Researcher: A tryptophan sits on one strand of this site in the target, a bacterial DUF2493 domain-containing protein. The binder is a nanobody, numbered sequentially along its chain.

The target is: MKVAIVGSRSLNTLGIEEILPYVPQGASEIISGGAKGVDTLGQKLAQELGLKFTCFAPDYERYGKRAPIVRNEQIVDYADYVLAFWDAKSPGTRSTILCCIKKHRLFRVVPI

The starting nanobody is: EVQLVESGGGLVQAGGSLRLSCVASGIISRGSVMAWYRQPPGNERDWVATILIDLTFYADSVKGRFTVSRDNAKNTLYLQMNSLEPEDTATYYCWDNTNNIWGQGTLVTVSS

Predicted starting complex, target first:
């Protein structure tokens, strides 16, 4: 199971121990979106669990201002499961959640 | 600890209306996503409608006929079903995304 970790900027203040209980047991890969802090948590989580880590960075050269939107869609398309740690405010995380709903992706929103 | 209980199902003639309720017995997070699913007899569980705060989403088969809503004061999720068709016959389930819990379901039977 490929698990994406996405979140609001405040996710940077969490440790892996606060995220770990939400990771499904069948996880084989951790995915992150290239945002600073969130990537560090995703990479540490993958290392701690002995899982593959994949990062989808925005491609500004190819997509310009749309790069973060395209990257979020790529994450949702690639992942089997999306964990979204959301402060109910962040528009980037909201956009990823909406993408999950529209594409019928398995996801979980964890309030922060 | 959170439990979901659906009610309001029953037998109704085609073209009729029903309102389903889903009462939560515990705390539902402010940013939580809630949804209705249905399982027709002998079939898989299908998505019906989702609510995220004040945003609503519907399966194509129910758009314009069904309305999902939420009363936070009563800790209750509703599904207003109008212009019911025999194909709407199913057990309807309420789902809380954050806690990943399901109700036990309420049966809706639409006769022609």
């Amino acid at each position: 199971m490929k698990v994406a970790i996405v979140g609001s900027r405040s996710l940077n203040t969490l440790g892996i121990e606060e995220i770990l209980p939400y990771v499904p047991q069948g996880a084989s890969e951790i995915i992150s979106g290239g945002a600073k802090g969130v990537d560090t948590l995703g990479q540490k989580l993958a290392q701690e669990l002995g899982l593959k880590f994949t990062c989808f960075a925005p491609d500004y050269e190819r997509y310009g201002k749309r790069a973060p939107i395209v990257r979020n869609e790529q994450i949702v398309d690639y992942a089997d499961y999306v964990l979204a740690f959301w402060d109910a405010k962040s528009p980037g995380t909201r956009s990823t959640i909406l993408c999950c709903i529209k594409k019928h992706r398995l996801f979980r929103v964890v309030p922060i | 600890e959170v439990q979901l209980v659906e009610s309001g199902g029953g037998l109704v003639q085609a073209g009729g209306s029903l309102r389903l309720s889903c009462v939560a017995s515990g705390i539902i997070s402010r940013g939580s996503v809630m949804a209705w699913y249905r399982q027709p007899p002998g079939n898989e569980r299908d998505w019906v409608a989702t609510i995220l705060i004040d945003l609503t989403f519907y399966a194509d088969s129910v758009k314009g006929r069904f309305t999902v809503s939420r009363d936070n004061a009563k800790n209750t999720l509703y599904l207003q079903m109008n212009s019911l068709e025999p194909e709407d016959t199913a057990t309807y389930y309420c789902w809380d995304n954050t806690n990943n819990i399901w109700g036990q379901g309420t049966l809706v039977t639409v006769s022609s």

What surrounds that tryptophan?

Modeller: The site around target W86 includes a helical face carrying L98 and I101, and a strand running from F107 to P111. All structures and effects here come from computation, with nothing measured experimentally. Each round is compared with the parent sequence, the best design so far.

Researcher: L52D and L55M in CDR2: keep or toss, binding-wise?

Modeller: Toss; predicted binding worsens greatly. Binder L52 rests on target W86, and L55 on target L98. The variant has no reliable placement, perhaps because aspartate brings charge onto a hydrophobic surface.

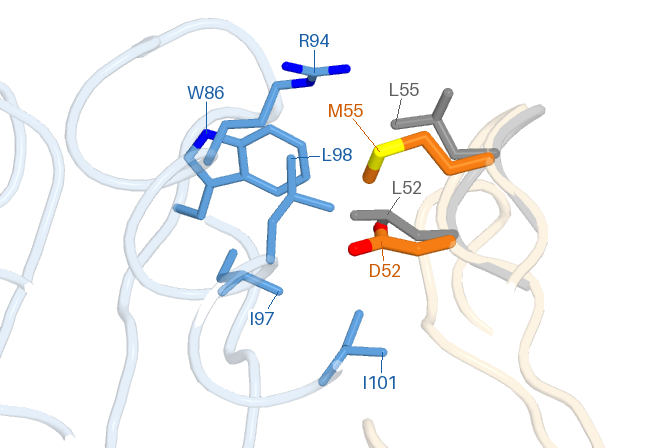
L52D and L55M overlaid on the parent pose near target W86 and L98, with old side chains gray, new ones orange and target residues blue. Throughout, dashed lines are the polar contacts of just the one model drawn; the discussion ignores those that don't recur across predictions.

Researcher: I'm curious whether V33T in CDR1 with N99Y in CDR3 holds the target more firmly.

Modeller: No, less firmly, by prediction. Binder V33 lies against target F107, while N99 only grazes target R108. Threonine's hydroxyl may suit that ring poorly, but the new pose is uncertain.

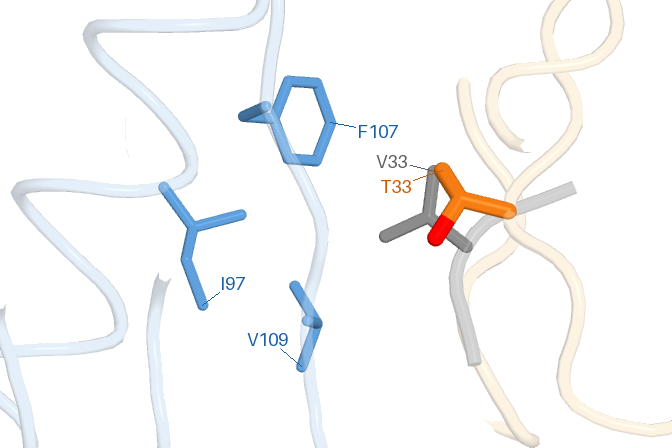
V33T beside target I97, F107 and V109.

Researcher: Can you tell me whether I53Y in CDR2, with T98D and N99Y in CDR3, improves or worsens binding?

Modeller: It is predicted to worsen it. Binder I53 touches target W86, and T98 hydrogen-bonds to target R108 and V109. Aspartate could in principle pair with that arginine, but no dependable pose supports this.

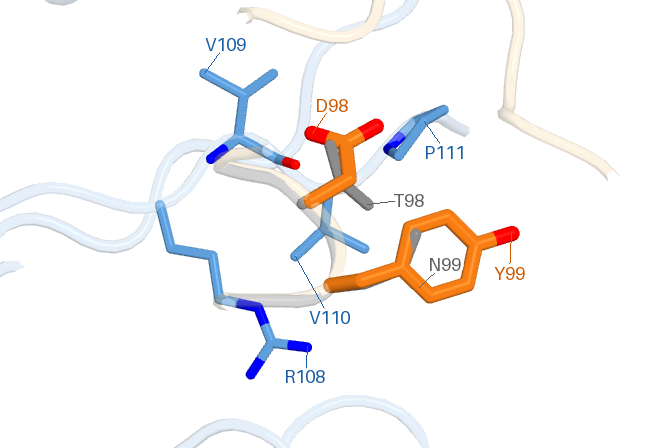
T98D and N99Y overlaid on the parent pose near target R108 and V109.

Researcher: F57W in CDR2 and N97L in CDR3: keep or toss?

Modeller: Toss; modelled binding worsens. Binder F57 covers target L98 and I101, and N97 hydrogen-bonds to the backbone of target F107 and V109. Leucine's side chain cannot make such bonds and tryptophan needs more room, though the uncertain pose confirms neither explanation.

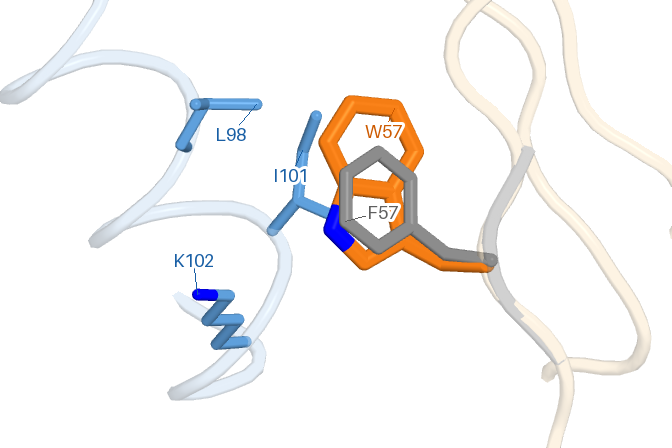
F57W overlaid on the parent pose near target L98, I101 and K102.

Researcher: Do T50R, L52K and N99K leave the target more firmly bound?

Modeller: No, far less firmly in the prediction. Binder T50 and L52, in CDR2, meet target I101 and W86. Long, positive side chains probably suit these greasy contacts badly, and no convincing arrangement emerges.

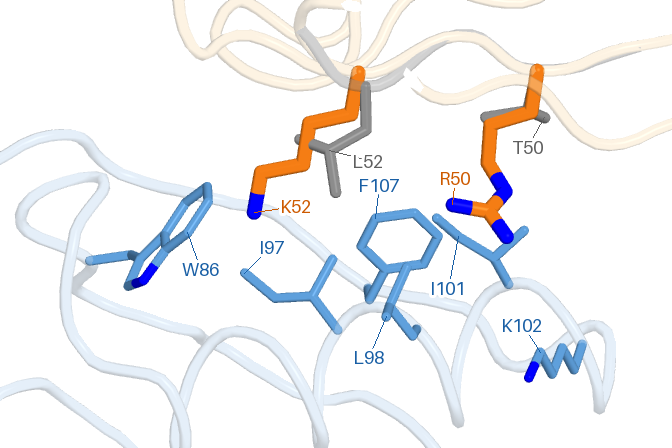
T50R and L52K overlaid on the parent pose near target W86 and I101.

Researcher: Does S29Y in CDR1 with L52K improve or worsen binding?

Modeller: It worsens predicted binding sharply, with no settled pose. Binder S29 normally touches target P111. Every round putting charge at binder 52, beside target W86, has lost heavily, though always with other mutations present.

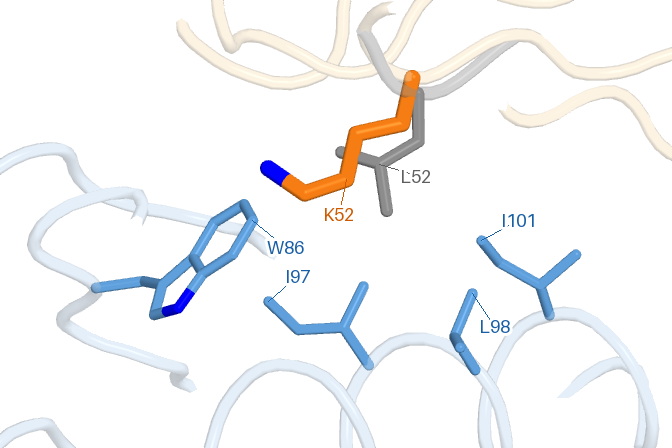
L52K overlaid on the parent pose near target W86 and L98.

Researcher: G31H in CDR1 and I53E: keep or toss?

Modeller: Keep; predicted binding improves greatly, and this becomes the parent sequence. Binder G31 hardly reached the target, whereas histidine lies against target W86 and A88. Binder 53 trades its contact with target W86 for a salt bridge to target R94, and binder S29 leaves target P111. The pair plausibly works by covering the tryptophan with a ring while matching a nearby charge.

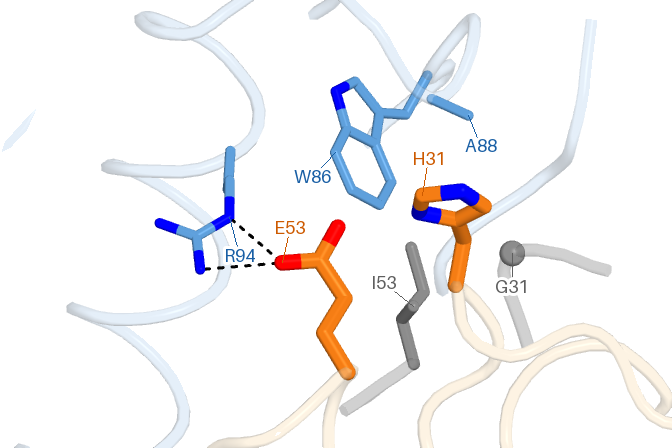
G31H and I53E with target W86, A88 and R94.

Researcher: Would F57E with T98I hold the target more firmly than this parent?

Modeller: No, far less firmly, as computed. Binder E57 still meets target I101 and K102 but loses target L98. Binder I98 rests on target V109 without threonine's hydrogen bond to it, and binder E53 stops packing against target R94. A new contact between binder N100 and target R108 apparently cannot compensate.

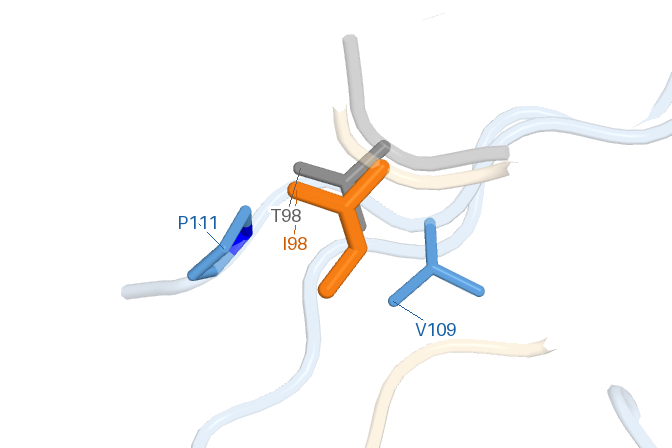
T98I beside target V109 and P111.

Researcher: Do N97Y and T98R improve or worsen binding?

Modeller: They are expected to worsen it greatly. Both replace small polar binder residues that hydrogen-bond along the target strand at F107 to V109. Bulk may disturb that close approach, but the variant cannot be placed reliably.

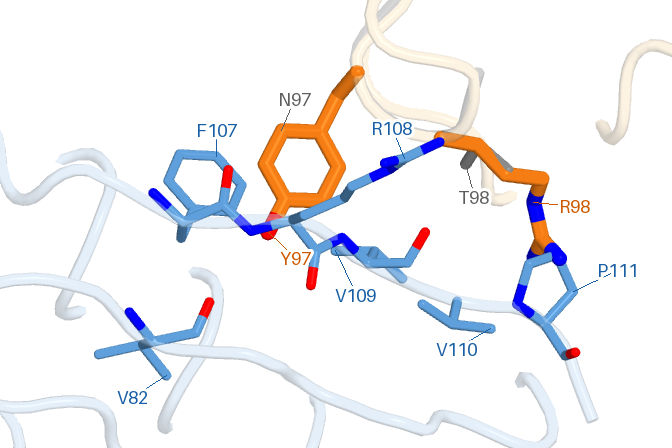
N97Y and T98R overlaid on the parent pose near target F107, R108 and V109.

Researcher: F57Y, with T98N and N100P in CDR3: keep or toss?

Modeller: Toss; modelled binding falls steeply and the pose is unresolved. Tyrosine adds a hydroxyl to the ring facing the target helix. Binder N100 only skims target R108, but proline could constrain the loop beside the strand contacts at binder 98.

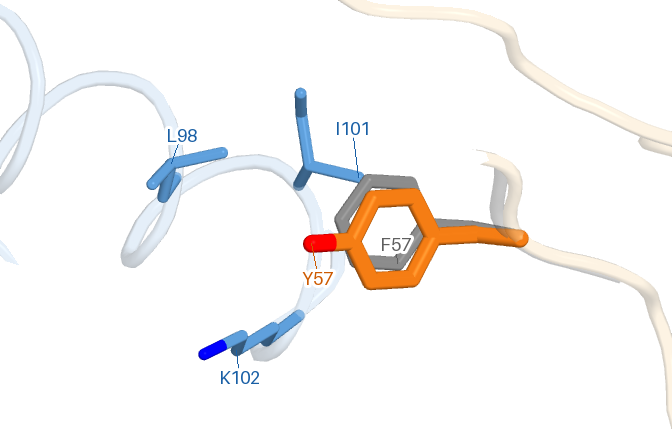
F57Y overlaid on the parent pose near target L98, I101 and K102.

Researcher: I wonder whether F57I with T98I gives a firmer hold.

Modeller: No, a much weaker one is predicted. As with F57E and T98I, packing on target L98 and R94 is lost, along with binder 98's hydrogen bond to target V109. Staying hydrophobic at binder 57 does not rescue this combination.

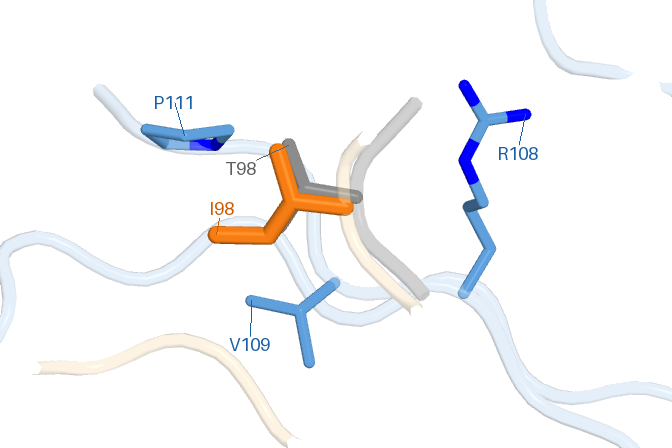
T98I beside target R108, V109 and P111.

Researcher: Does F57L with N99S improve or worsen binding?

Modeller: It worsens computed binding greatly. Binder S99, like asparagine, scarcely touches target R108. Binder L57 loses target L98, and E53 packs on target W86 instead of R94. With binder T98 intact this time, suspicion falls on losing phenylalanine's broad ring.

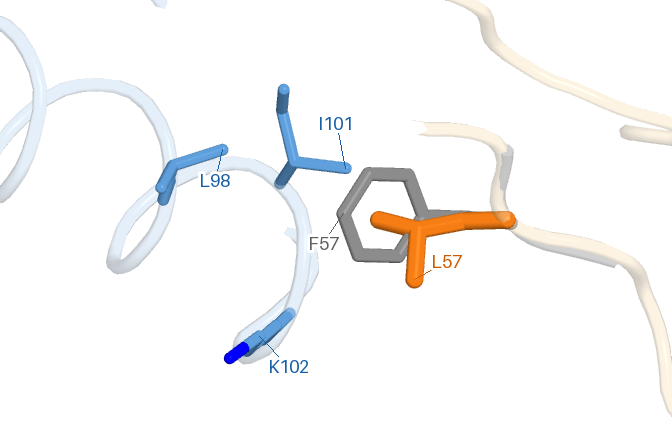
F57L beside target L98, I101 and K102.

Researcher: H31Q, V33L and F57I: keep or toss?

Modeller: Toss; predicted binding is far worse. Binder Q31 exchanges target W86 for P111, L33 exchanges target I101 for V109, and I57 keeps target L98 but loses K102. Binder L52 leaves the helix, and framework W47 shifts from target H104 to I101. The whole hydrophobic fit appears disturbed.

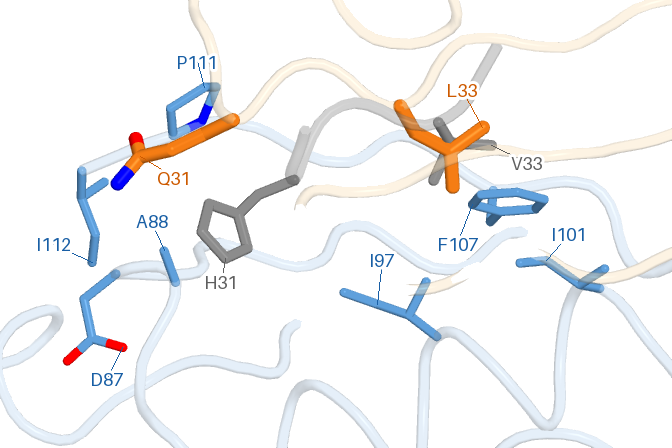
H31Q and V33L near target A88, I101, F107 and P111.

Researcher: Is the target held more firmly with E53W and N97H?

Modeller: No, much less firmly, in a different modelled pose. Binder W53 gives up the salt bridge to target R94 and spreads across target W86, A88 and V109 to P111. Binder H97 bonds to the backbone of target R105 instead of F107 and V109. The broad new packing seems a poor trade for those polar anchors.

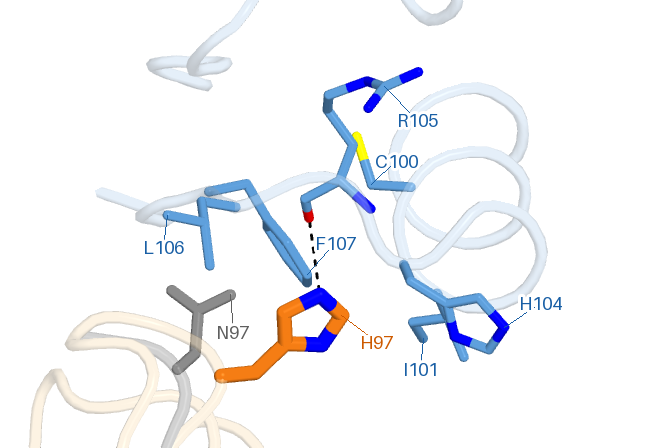
N97H near target R105, L106 and F107, with the old binder overlaid on the new pose.

Researcher: Can you tell me what H31D, E53D and F57Y do to binding?

Modeller: They worsen it greatly in the prediction, leaving no trustworthy pose. Binder D31 replaces the ring beside target W86 with a charge, and D53 may be too short for target R94. Tyrosine again alters the ring facing the helix, so the cause stays open.

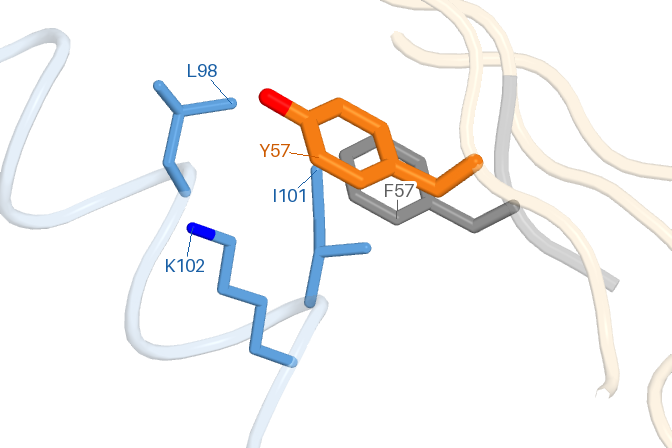
F57Y beside target L98, I101 and K102.

Researcher: T50S and F57Q: keep or toss?

Modeller: Toss; expected binding drops sharply. Both binder positions touch target I101. Losing threonine's methyl and phenylalanine's ring probably leaves too little nonpolar surface there, though the new placement is doubtful.

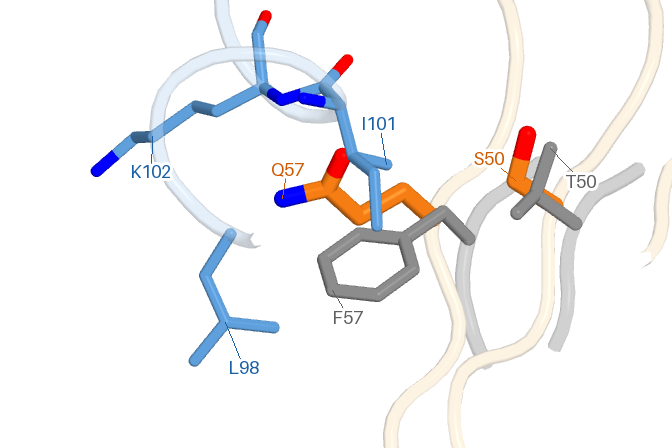
T50S and F57Q near target L98, I101 and K102.

Researcher: I'm curious whether H31L and E53G tighten the hold.

Modeller: No, they loosen it greatly, as modelled. Binder L31 retains target W86 and A88 and adds P111, but G53 makes no lasting contact, and L52 loses target L98. Since packing at 31 survives, the missing salt bridge to target R94 is a likely cause.

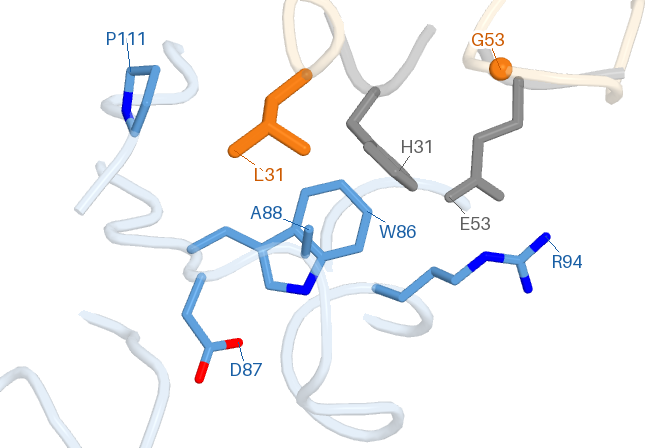
H31L and E53G with target W86, A88, R94 and P111.

Researcher: Do T98N, N99R and N100G improve or worsen binding?

Modeller: They improve predicted binding, and this becomes the parent sequence. Binder N98 keeps its backbone bond to target R108 and packs on target V109 and P111, while R99 and N97 gain backbone bonds to that arginine. Binder G100 remains peripheral. The gain comes despite binder 98 losing its hydrogen bond to target V109 and binder L52 leaving target I101. Glycine may help the loop settle, but no mutation is isolated; T98N also appeared in a heavy loss alongside F57Y and N100P.

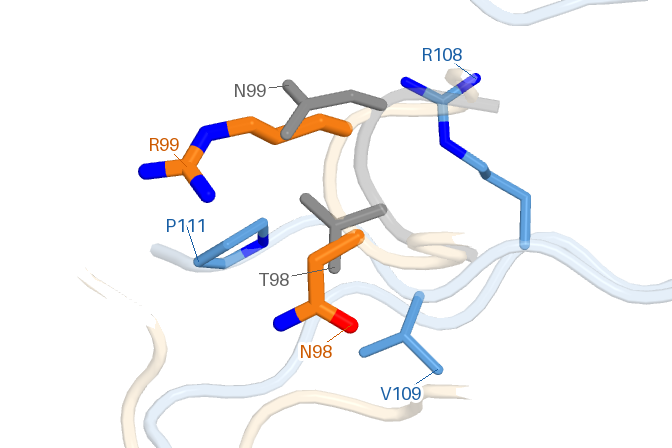
T98N and N99R beside target R108, V109 and P111.

Researcher: L52G and R99K: keep or toss?

Modeller: Toss; predicted binding worsens greatly, with no secure pose. Glycine removes the side chain spanning target W86 and L98. Lysine preserves the charge and could still offer binder 99's backbone to target R108, so losing leucine seems the likelier problem.

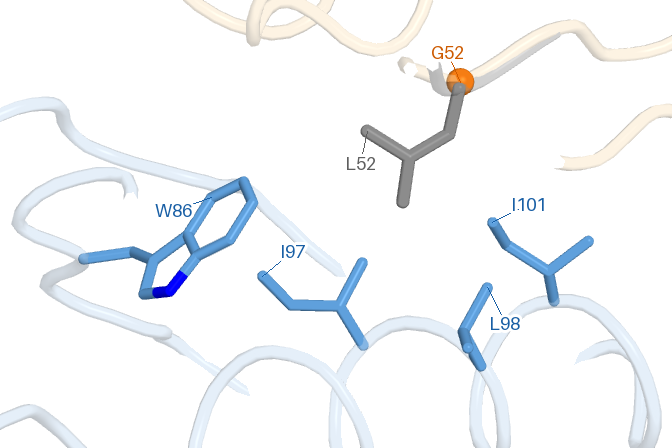
L52G overlaid on the parent pose near target W86 and L98.

Researcher: Which design comes out best?

Modeller: The one carrying G31H, I53E, T98N, N99R and N100G. Its modelled interface is confident, and its predicted binding far exceeds that of the start.

Its sequence is: EVQLVESGGGLVQAGGSLRLSCVASGIISRHSVMAWYRQPPGNERDWVATILEDLTFYADSVKGRFTVSRDNAKNTLYLQMNSLEPEDTATYYCWDNNRGIWGQGTLVTVSS

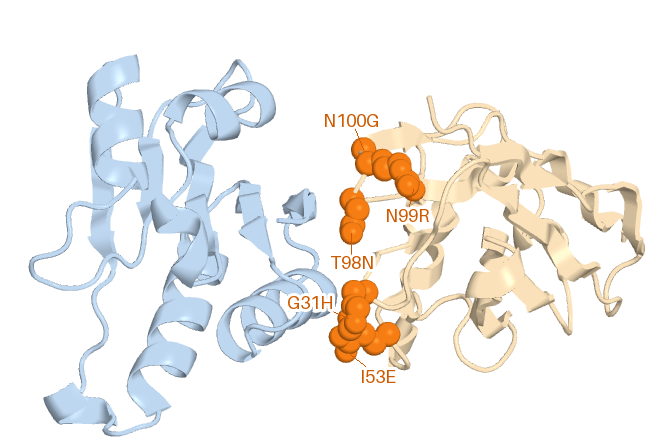
The final complex, with the target pale blue, the binder pale orange and side chains differing from the start as orange spheres.

Researcher: What does this target want from a binder?

Modeller: The predictions favor a hydrophobic center with polar anchors on either side. In the center, binder L52 spans target W86 and L98, and binder F57 covers target L98, I101 and K102. Binder V33, W47, T50 and L55 support them, against target F107, H104, I101 and L98 respectively.

On one side, the predictions favor histidine at binder 31 against target W86 and A88, with glutamate at 53 reaching target R94. On the other, they favor asparagines at binder 97 and 98, followed by arginine and glycine, hydrogen-bonding along target F107 to V109, largely through backbone atoms.

They argue against charge or glycine at binder 52, replacing the phenylalanine at 57, giving up the salt bridge at 53, and bulky or greasy side chains at 97. Because mutations always came in groups, each single-position preference remains an inference.